User: A phenylalanine sits in a loop near the start of my target, a GNAT acetyltransferase domain-containing protein from Aeromonas sp. RU39B. A 78-residue minibinder is modelled against it.

Target: MSMTLTFEEYFDPDLTLIRDFYEACFARYDADLTERVFVVKDGHWLIGALRIRHEEGYYHLCGLQLLPHYQQRGIGSCLLDFACKQLDNRPVLCQALPFERDFYLKVGFSLCQVSDMPEPLRSRLRQQQELGYQVEPLMREGGEPSHCTVVRQLVFQPV

Starting binder: MKITKERLEAMEKFLAFLNAVKAARDDPDFIKEMEEAGEKYGVKDGKLKVTPEVLDRLEDFIKDMEKRYEELKKQYEQ

Structure prediction before any mutation:
Amino acid sequence: MSMTLTFEEYFDPDLTLIRDFYEACFARYDADLTERVFVVKDGHWLIGALRIRHEEGYYHLCGLQLLPHYQQRGIGSCLLDFACKQLDNRPVLCQALPFERDFYLKVGFSLCQVSDMPEPLRSRLRQQQELGYQVEPLMREGGEPSHCTVVRQLVFQPV
Amino acid sequence: MKITKERLEAMEKFLAFLNAVKAARDDPDFIKEMEEAGEKYGVKDGKLKVTPEVLDRLEDFIKDMEKRYEELKKQYEQ
């Protein structure tokens, strides 16, 4: 049974719906006034979200989450690709554990050196690595935003 | 897909909110009220982050969002 999902940017300063979504995912939600929020919906049902924090000179990817039923179907990569294509020429930065690395590589991110990361990301990464976590920074280069794509609908096949 | 009028109006409201915060950034009573309303803005156990660092980034963020809004408004009007 195929699914038609809608990808869009969330523009409401009332973030209650987004907070409730992250709560339903048992995920941390630490809001910032300078974040763009991108969502994926099944009908009216919010089933995935991510946030892009506006930093000086770069974007920081935060909180990519999908409801469990929608995971491992390519939806997460589509949401991330959709979001990144809405951004201007600033690079998008994230960090990943080894099991997450291939996901980001497939969406056009590349491994980076911790020493090349801006603060406070660099210090945060070094602290995590000192504690034994194998986190690595990744970057997706910026490009021209898509002028025609504000909402995208894609059909997903059953697994 | 083209942006709808409803979504353009949502962007307008969002930008109006951000500009109000920028205009009142030196008003400690307003900033305190924003921080205390944190549950509404997704901070479960505390205050929305309205630090000097966040406020400094806000102007650049608004410029980017205004540019995006104008692009989408042109698409809507075509």
């Amino acid at each position: 049974m195929s699914m038609t999902l809608t990808f869009e940017e969330y523009f409401d300063p009332d973030l209650t719906l987004i907070r409730d979504f992250y709560e339903a995912c048992f995920a941390r939600y630490d809001a910032d006034l300078t974040e763009r929020v991108f969502v994926v919906k099944d009908g009216h049902w919010l089933i995935g979200a991510l946030r892009i924090r506006h930093e000086e000179g770069y974007y920081h990817l935060c909180g990519l989450q999908l409801l469990p039923h929608y995971q491992q179907r390519g939806i997460g990569s589509c949401l991330l690709d959709f979001a990144c294509k809405q951004l201007d020429n600033r690079p998008v930065l994230c960090q990943a554990l080894p099991f997450e690395r291939d996901f980001y590589l497939k969406v056009g991110f590349s491994l980076c050196q911790v020493s090349d990361m801006p603060e406070p990301l660099r210090s945060r990464l070094r602290q995590q690595q000192e504690l034994g976590y194998q986190v690595e920074p990744l970057m997706r280069e910026g490009g021209e935003p898509s002028h025609c794509t504000v909402v995208r609908q894609l059909v997903f096949q059953p697994v | 897909m083209k942006i709808t009028k409803e979504r353009l109006e949502a962007m307008e409201k969002f930008l109006a909110f951000l500009n109000a915060v920028k205009a009142a950034r030196d008003d400690p009573d307003f900033i305190k009220e924003m921080e205390e309303a944190g549950e509404k803005y997704g901070v479960k156990d505390g205050k929305l982050k309205v630090t000097p660092e966040v406020l400094d980034r806000l102007e650049d963020f608004i410029k980017d969002m205004e540019k995006r809004y104008e692009e989408l408004k042109k698409q809507y009007e075509q």

How should I read the results?

Expert: Every structure and outcome is a computed prediction, with no binding measured. Each step mutates the reference, the best binder so far. Mutated residues are the binder's, and their contact partners are the target's.

User: Arg7 in helix 1 forms a salt bridge with Glu8 and contacts Glu9 and Val151; Leu58 in helix 3 rests on Thr34. Does R7H/L58A weaken predicted binding?

Expert: No, it is about equal, so the reference stays. His7 hydrogen-bonds to Glu8 and meets Val150 and Val151, while Ala58 grazes Thr34. The salt bridge seems dispensable.

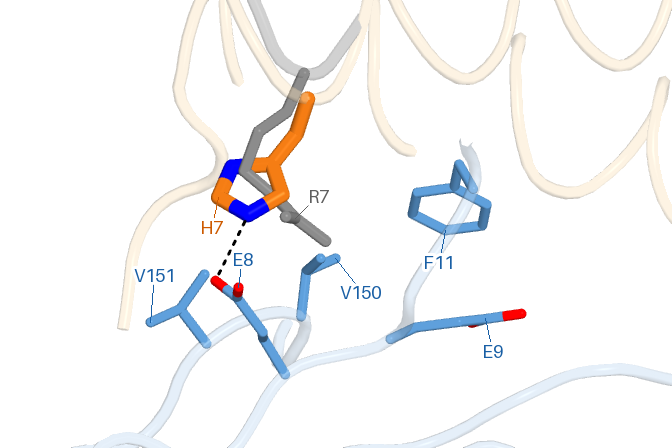
R7H near target Glu8, Val150 and Val151, with the old side chain gray, the new orange and target residues blue. Dashes in these pictures mark polar contacts in a single prediction; the text follows the consensus of the predictions, so the two can differ.

User: If Leu58, against Thr34, were changed by L58D, would you expect a stronger or weaker binder?

Expert: Far weaker, with no reliable pose predicted. This position probably tolerates a smaller side chain better than a charge, which is costly to bury.

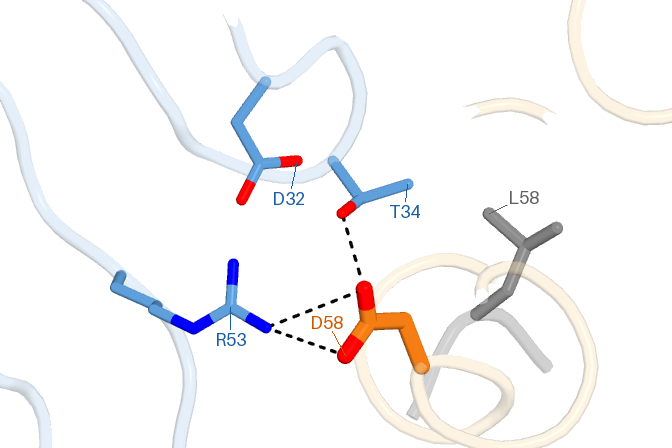
L58D with target Asp32, Thr34 and Arg53.

User: Lys44, in a loop, pairs with Glu23; Arg57 in helix 3 pairs with Asp32 and hydrogen-bonds to Thr34 and His54. Tell me whether K44F/R57P gains or loses predicted affinity.

Expert: It loses heavily, and the model cannot place it confidently. Both charges go, and proline may disrupt the helix, but the mutations cannot be judged separately.

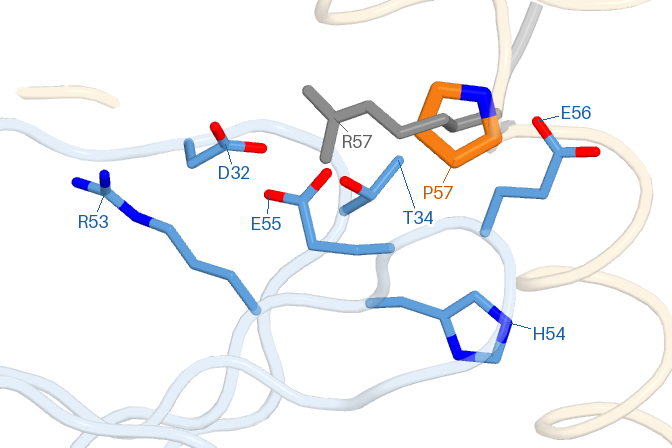
R57P with target Asp32, Thr34 and His54.

User: Arg7 pairs with Glu8, and Met11, also in helix 1, lies against target Phe11. What's the likely effect of R7Q/M11A?

Expert: Likely a gain in binding, and this becomes the reference. Gln7 hydrogen-bonds to Glu8, and Ala11 still meets Phe11. Binder Leu72 now reaches Phe11 too, and binder Arg68 pairs with Glu9. Smaller side chains may let helix 3 settle closer.

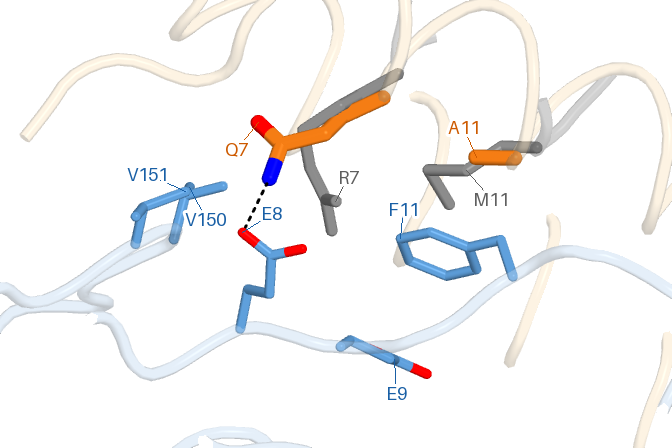
R7Q/M11A with target Glu8, Glu9 and Phe11.

User: Loop residue Gly42 brushes Arg19; Arg68 in helix 3 bonds with Glu9 and Gln86. Does G42E/R68I make the binder less effective in the model?

Expert: Yes, less effective. Glu42 finds no lasting partner, and Ile68 lies against Phe11 and Arg36. Nonpolar contact may not repay the lost polar bonds.

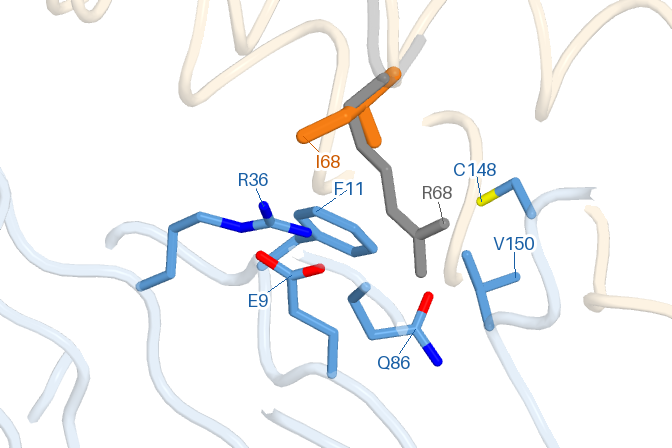
R68I with target Glu9, Phe11, Arg36 and Gln86.

User: Loop residue Leu48 touches Ala31, and Leu58 skims Leu33 and Thr34. Would L48F/L58F be predicted stronger or weaker?

Expert: Much weaker. Both rings reach Leu33, and Phe48 keeps Ala31, so the contacts don't explain it. The added bulk may strain the binder.

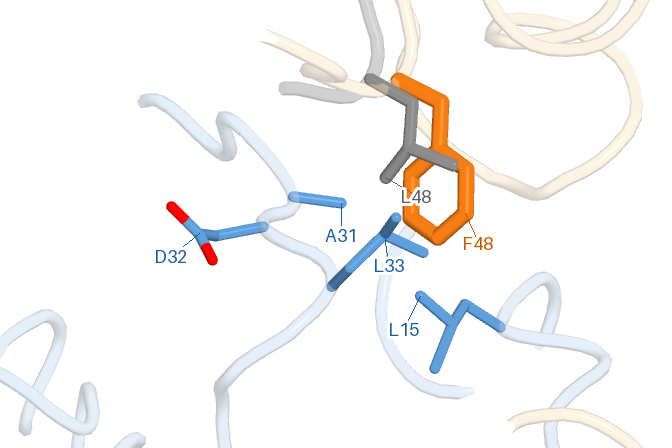
L48F with target Ala31 and Leu33.

User: Ala10 in helix 1 grazes Phe11, and loop residue Val43 sits on Ala31. Does A10V/V43P gain or lose computed affinity?

Expert: It loses a great deal. Val10 meets Phe11 and Asp12, and Pro43 spans Tyr29 to Ala31, but binder Met1 and Ile3 leave Val151 and Val150. The binder may be tilting away from that end.

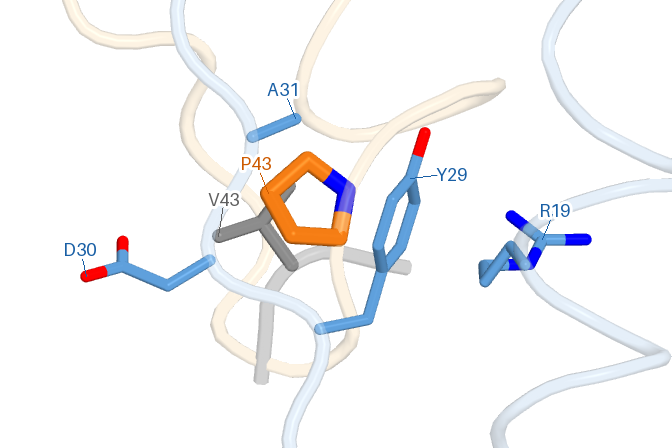
V43P with target Tyr29, Asp30 and Ala31.

User: Phe14 in helix 1 leans on Pro13. What should I expect from F14R?

Expert: A predicted gain, giving a new reference. Arg14 keeps Pro13 and hydrogen-bonds to the backbone of Leu33 and Glu35. Its long side chain plausibly satisfies carbonyls that a phenyl ring cannot.

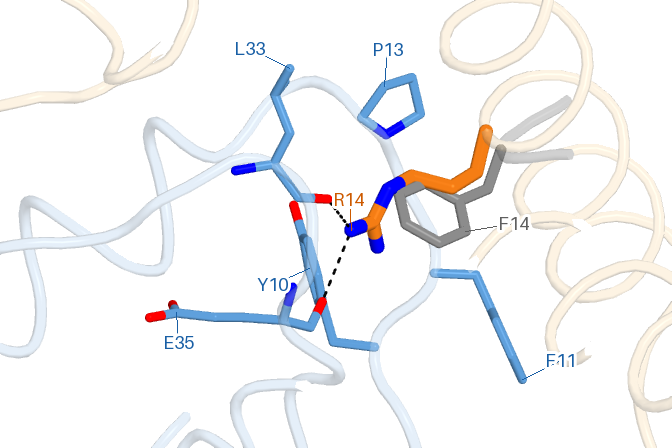
F14R with target Pro13, Leu33 and Glu35.

User: Ile31 and Gly38 in helix 2 have no consistent target contact. Does I31Q/G38A reduce predicted binding?

Expert: No, it improves, and both are carried forward. Neither new residue engages the target, but binder Lys44 gains backbone hydrogen bonds to Pro13 and Leu15, while helix 1 loses contact with Pro13. The effect seems indirect, perhaps a steadier helix 2 repositioning the following loop.

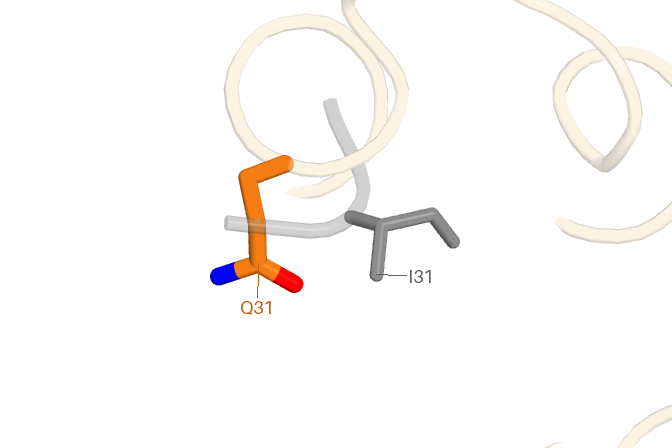
I31Q, with no target residue close enough to draw.

User: Leu18 in helix 1 just reaches Leu33, and Val54 in helix 3 contacts Asp32. With L18W/V54L, would the modelled binder be stronger or weaker?

Expert: Far weaker. Trp18 covers Leu33 and Thr34, Leu54 loses steady contact, and binder Met1 and Ile3 detach. Larger side chains may wedge the partners apart.

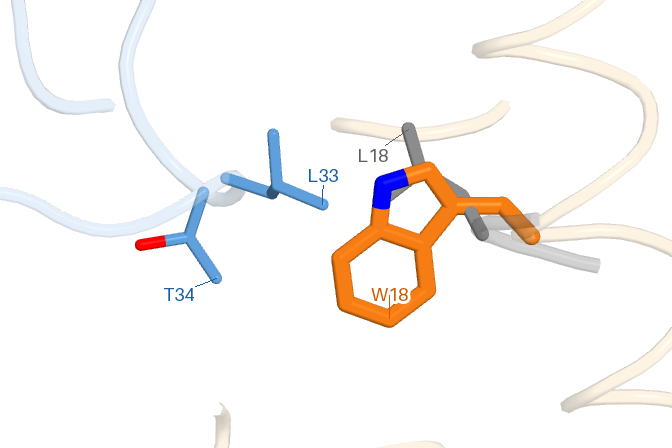
L18W with target Leu33 and Thr34.

User: Val43 now rests on Pro13; Asp60 in helix 3 bonds with His54 and Arg90. Tell me whether V43G/D60E gains or loses predicted affinity.

Expert: It loses affinity. Gly43 only skims the target, Glu60 holds neither partner, and binder Lys44 loses its bond to Pro13. Glutamate may be too long here, or glycine may loosen the loop.

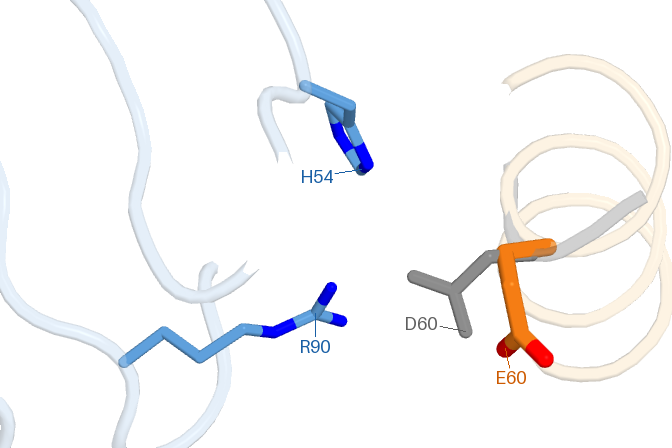
D60E with target His54 and Arg90.

User: Lys13 in helix 1 grazes Pro13, which Val43 also contacts. What's the likely effect of K13F/V43L?

Expert: Likely a large loss in binding. Phe13 still only grazes Pro13, Leu43 moves to Leu15, and binder Lys44 loses its backbone bonds. The loop may fit best with valine, though position 43 never changes alone.

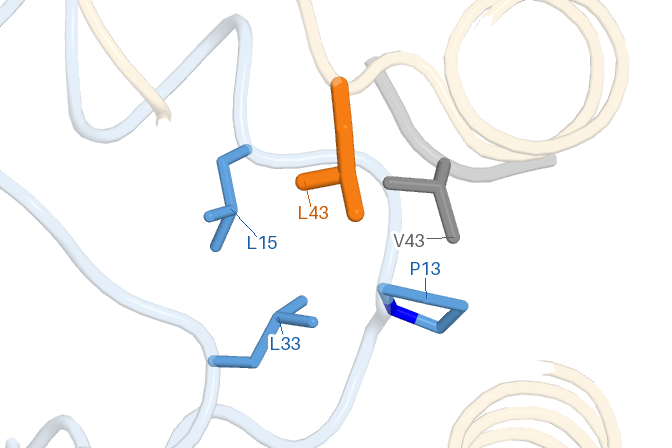
V43L with target Pro13, Leu15 and Leu33, the old binder overlaid on the new pose.

User: Ala11 touches Phe11, and Arg14 bonds to the Leu33 and Glu35 backbone. Does A11M/R14F, restoring the starting residues, weaken predicted binding?

Expert: No, it is comparable, and the reference stands. Met11 contacts Phe11, Phe14 returns to Pro13, and binder Met1 gains a backbone bond to Val151. Arginine's earlier benefit apparently depends on its surroundings.

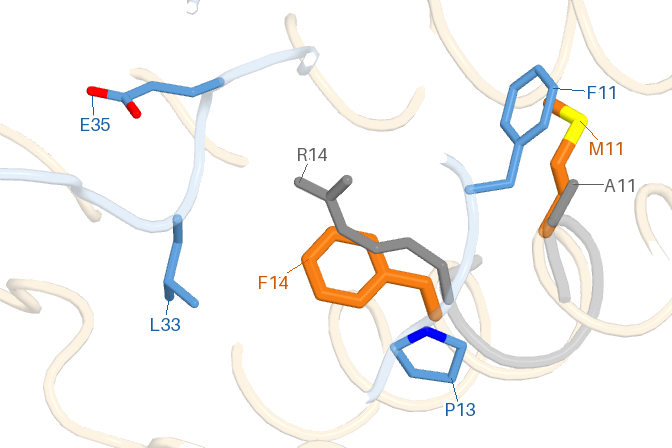
A11M/R14F with target Phe11, Pro13, Leu33 and Glu35.

User: Val21 in helix 1 lightly touches Leu33. Would you expect V21I to bind more strongly or weakly?

Expert: Neither; the prediction is much as before, so valine stays. Ile21 touches Leu33 just as lightly, suggesting a peripheral position.

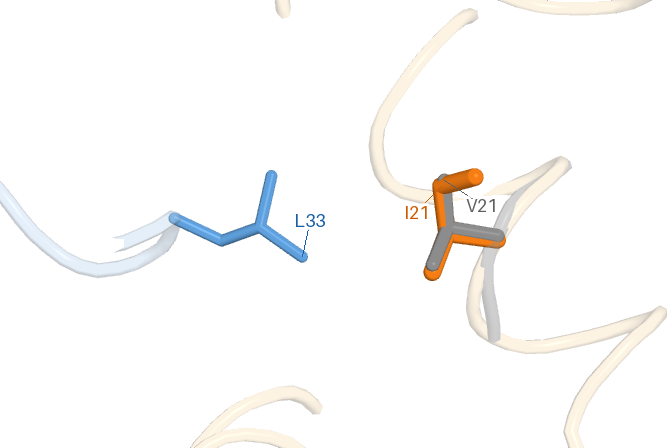
V21I with target Leu33.

User: Arg68 bonds with Glu9 and Gln86 but lies near positive Arg36; Glu71, further along helix 3, brushes Cys148. Does R68E/E71N gain or lose modelled affinity?

Expert: It loses affinity. Glu68 pairs with Arg36 but sits near negative Glu9 and drops Gln86, while Asn71 has no stable contact. Reversing the charge seems to exchange one repulsion for another.

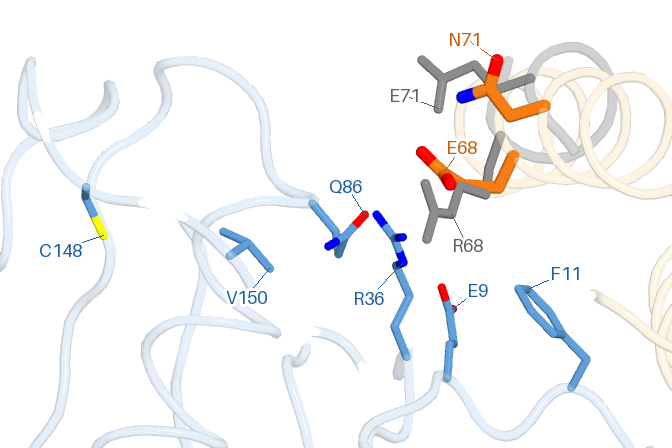
R68E/E71N with target Glu9, Arg36, Gln86 and Cys148.

User: Lys44 contacts Asp14 and bonds through its backbone to Pro13 and Leu15; Arg68 pairs with Glu9. What's the likely effect of K44V/R68K?

Expert: Likely a large drop in binding. Val44 loses those backbone bonds, and Lys68 keeps Gln86 but not Glu9. Branched valine may distort the loop, and lysine may lack arginine's reach.

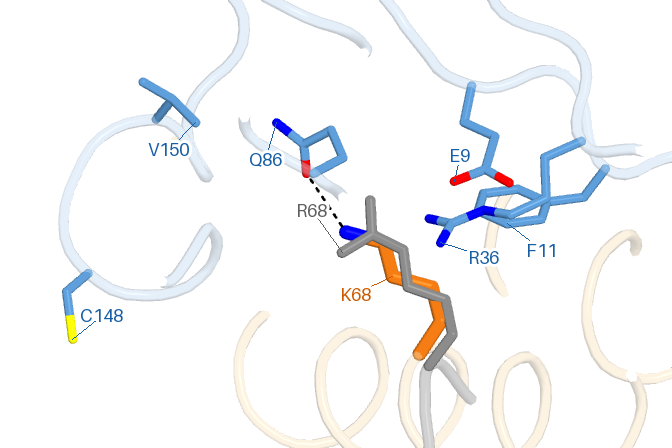
R68K with target Glu9, Arg36 and Gln86.

User: Loop residue Lys49 pairs with Asp30 and bonds to the Ala31 backbone; Asp64 in helix 3 pairs with Arg36. Does K49I/D64G make the predicted binder less effective?

Expert: Yes, and the pose changes. Ile49 now skims Phe11 and Gln86, and Gly64 skims Pro13. The lost salt bridges probably helped orient the binder.

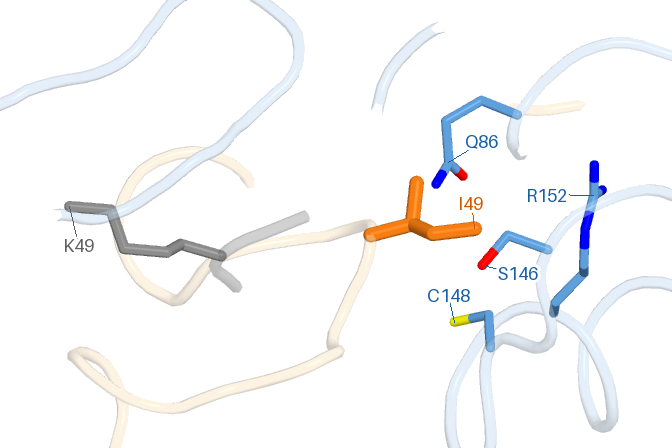
K49I with target Gln86, Cys148 and Arg152, the old binder overlaid on the new pose.

User: Which design is best overall, and what does this target want?

Expert: The best carries R7Q/M11A/F14R/I31Q/G38A. It is predicted to bind far better than the start, with a confidently modelled interface.

Final binder: MKITKEQLEAAEKRLAFLNAVKAARDDPDFQKEMEEAAEKYGVKDGKLKVTPEVLDRLEDFIKDMEKRYEELKKQYEQ

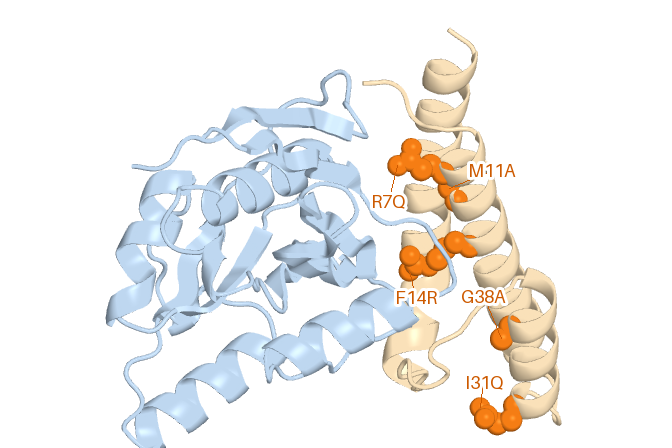
The final complex, target pale blue and binder pale orange, with side chains that differ from the start as orange spheres.

The predictions favor nonpolar contact at the center: binder Ala10, Ala11 and Leu72 around target Phe11, and binder Phe17, Leu48, Val50 and Phe61 around target Leu33. Binder Met1 and Ile3 cover target Val151 and Val150, and binder loop residues Val43 and Lys44 follow target Pro13 to Leu15.

Around this, they favor matched charges, each binder residue named first here: Lys49 with Asp30, Arg57 with Asp32, Asp60 with Arg90, Asp64 with Arg36, and Arg68 with Glu9. Binder position 7 needs no more than a hydrogen bond to Glu8, and position 14 accepts arginine or phenylalanine.

They disfavor aspartate at binder position 58, extra aromatic bulk near target Leu33, proline in helix 3, and replacing binder Val43, Lys44 or Arg68. Apart from the aspartate, those warnings come from paired mutations, so individual blame remains uncertain.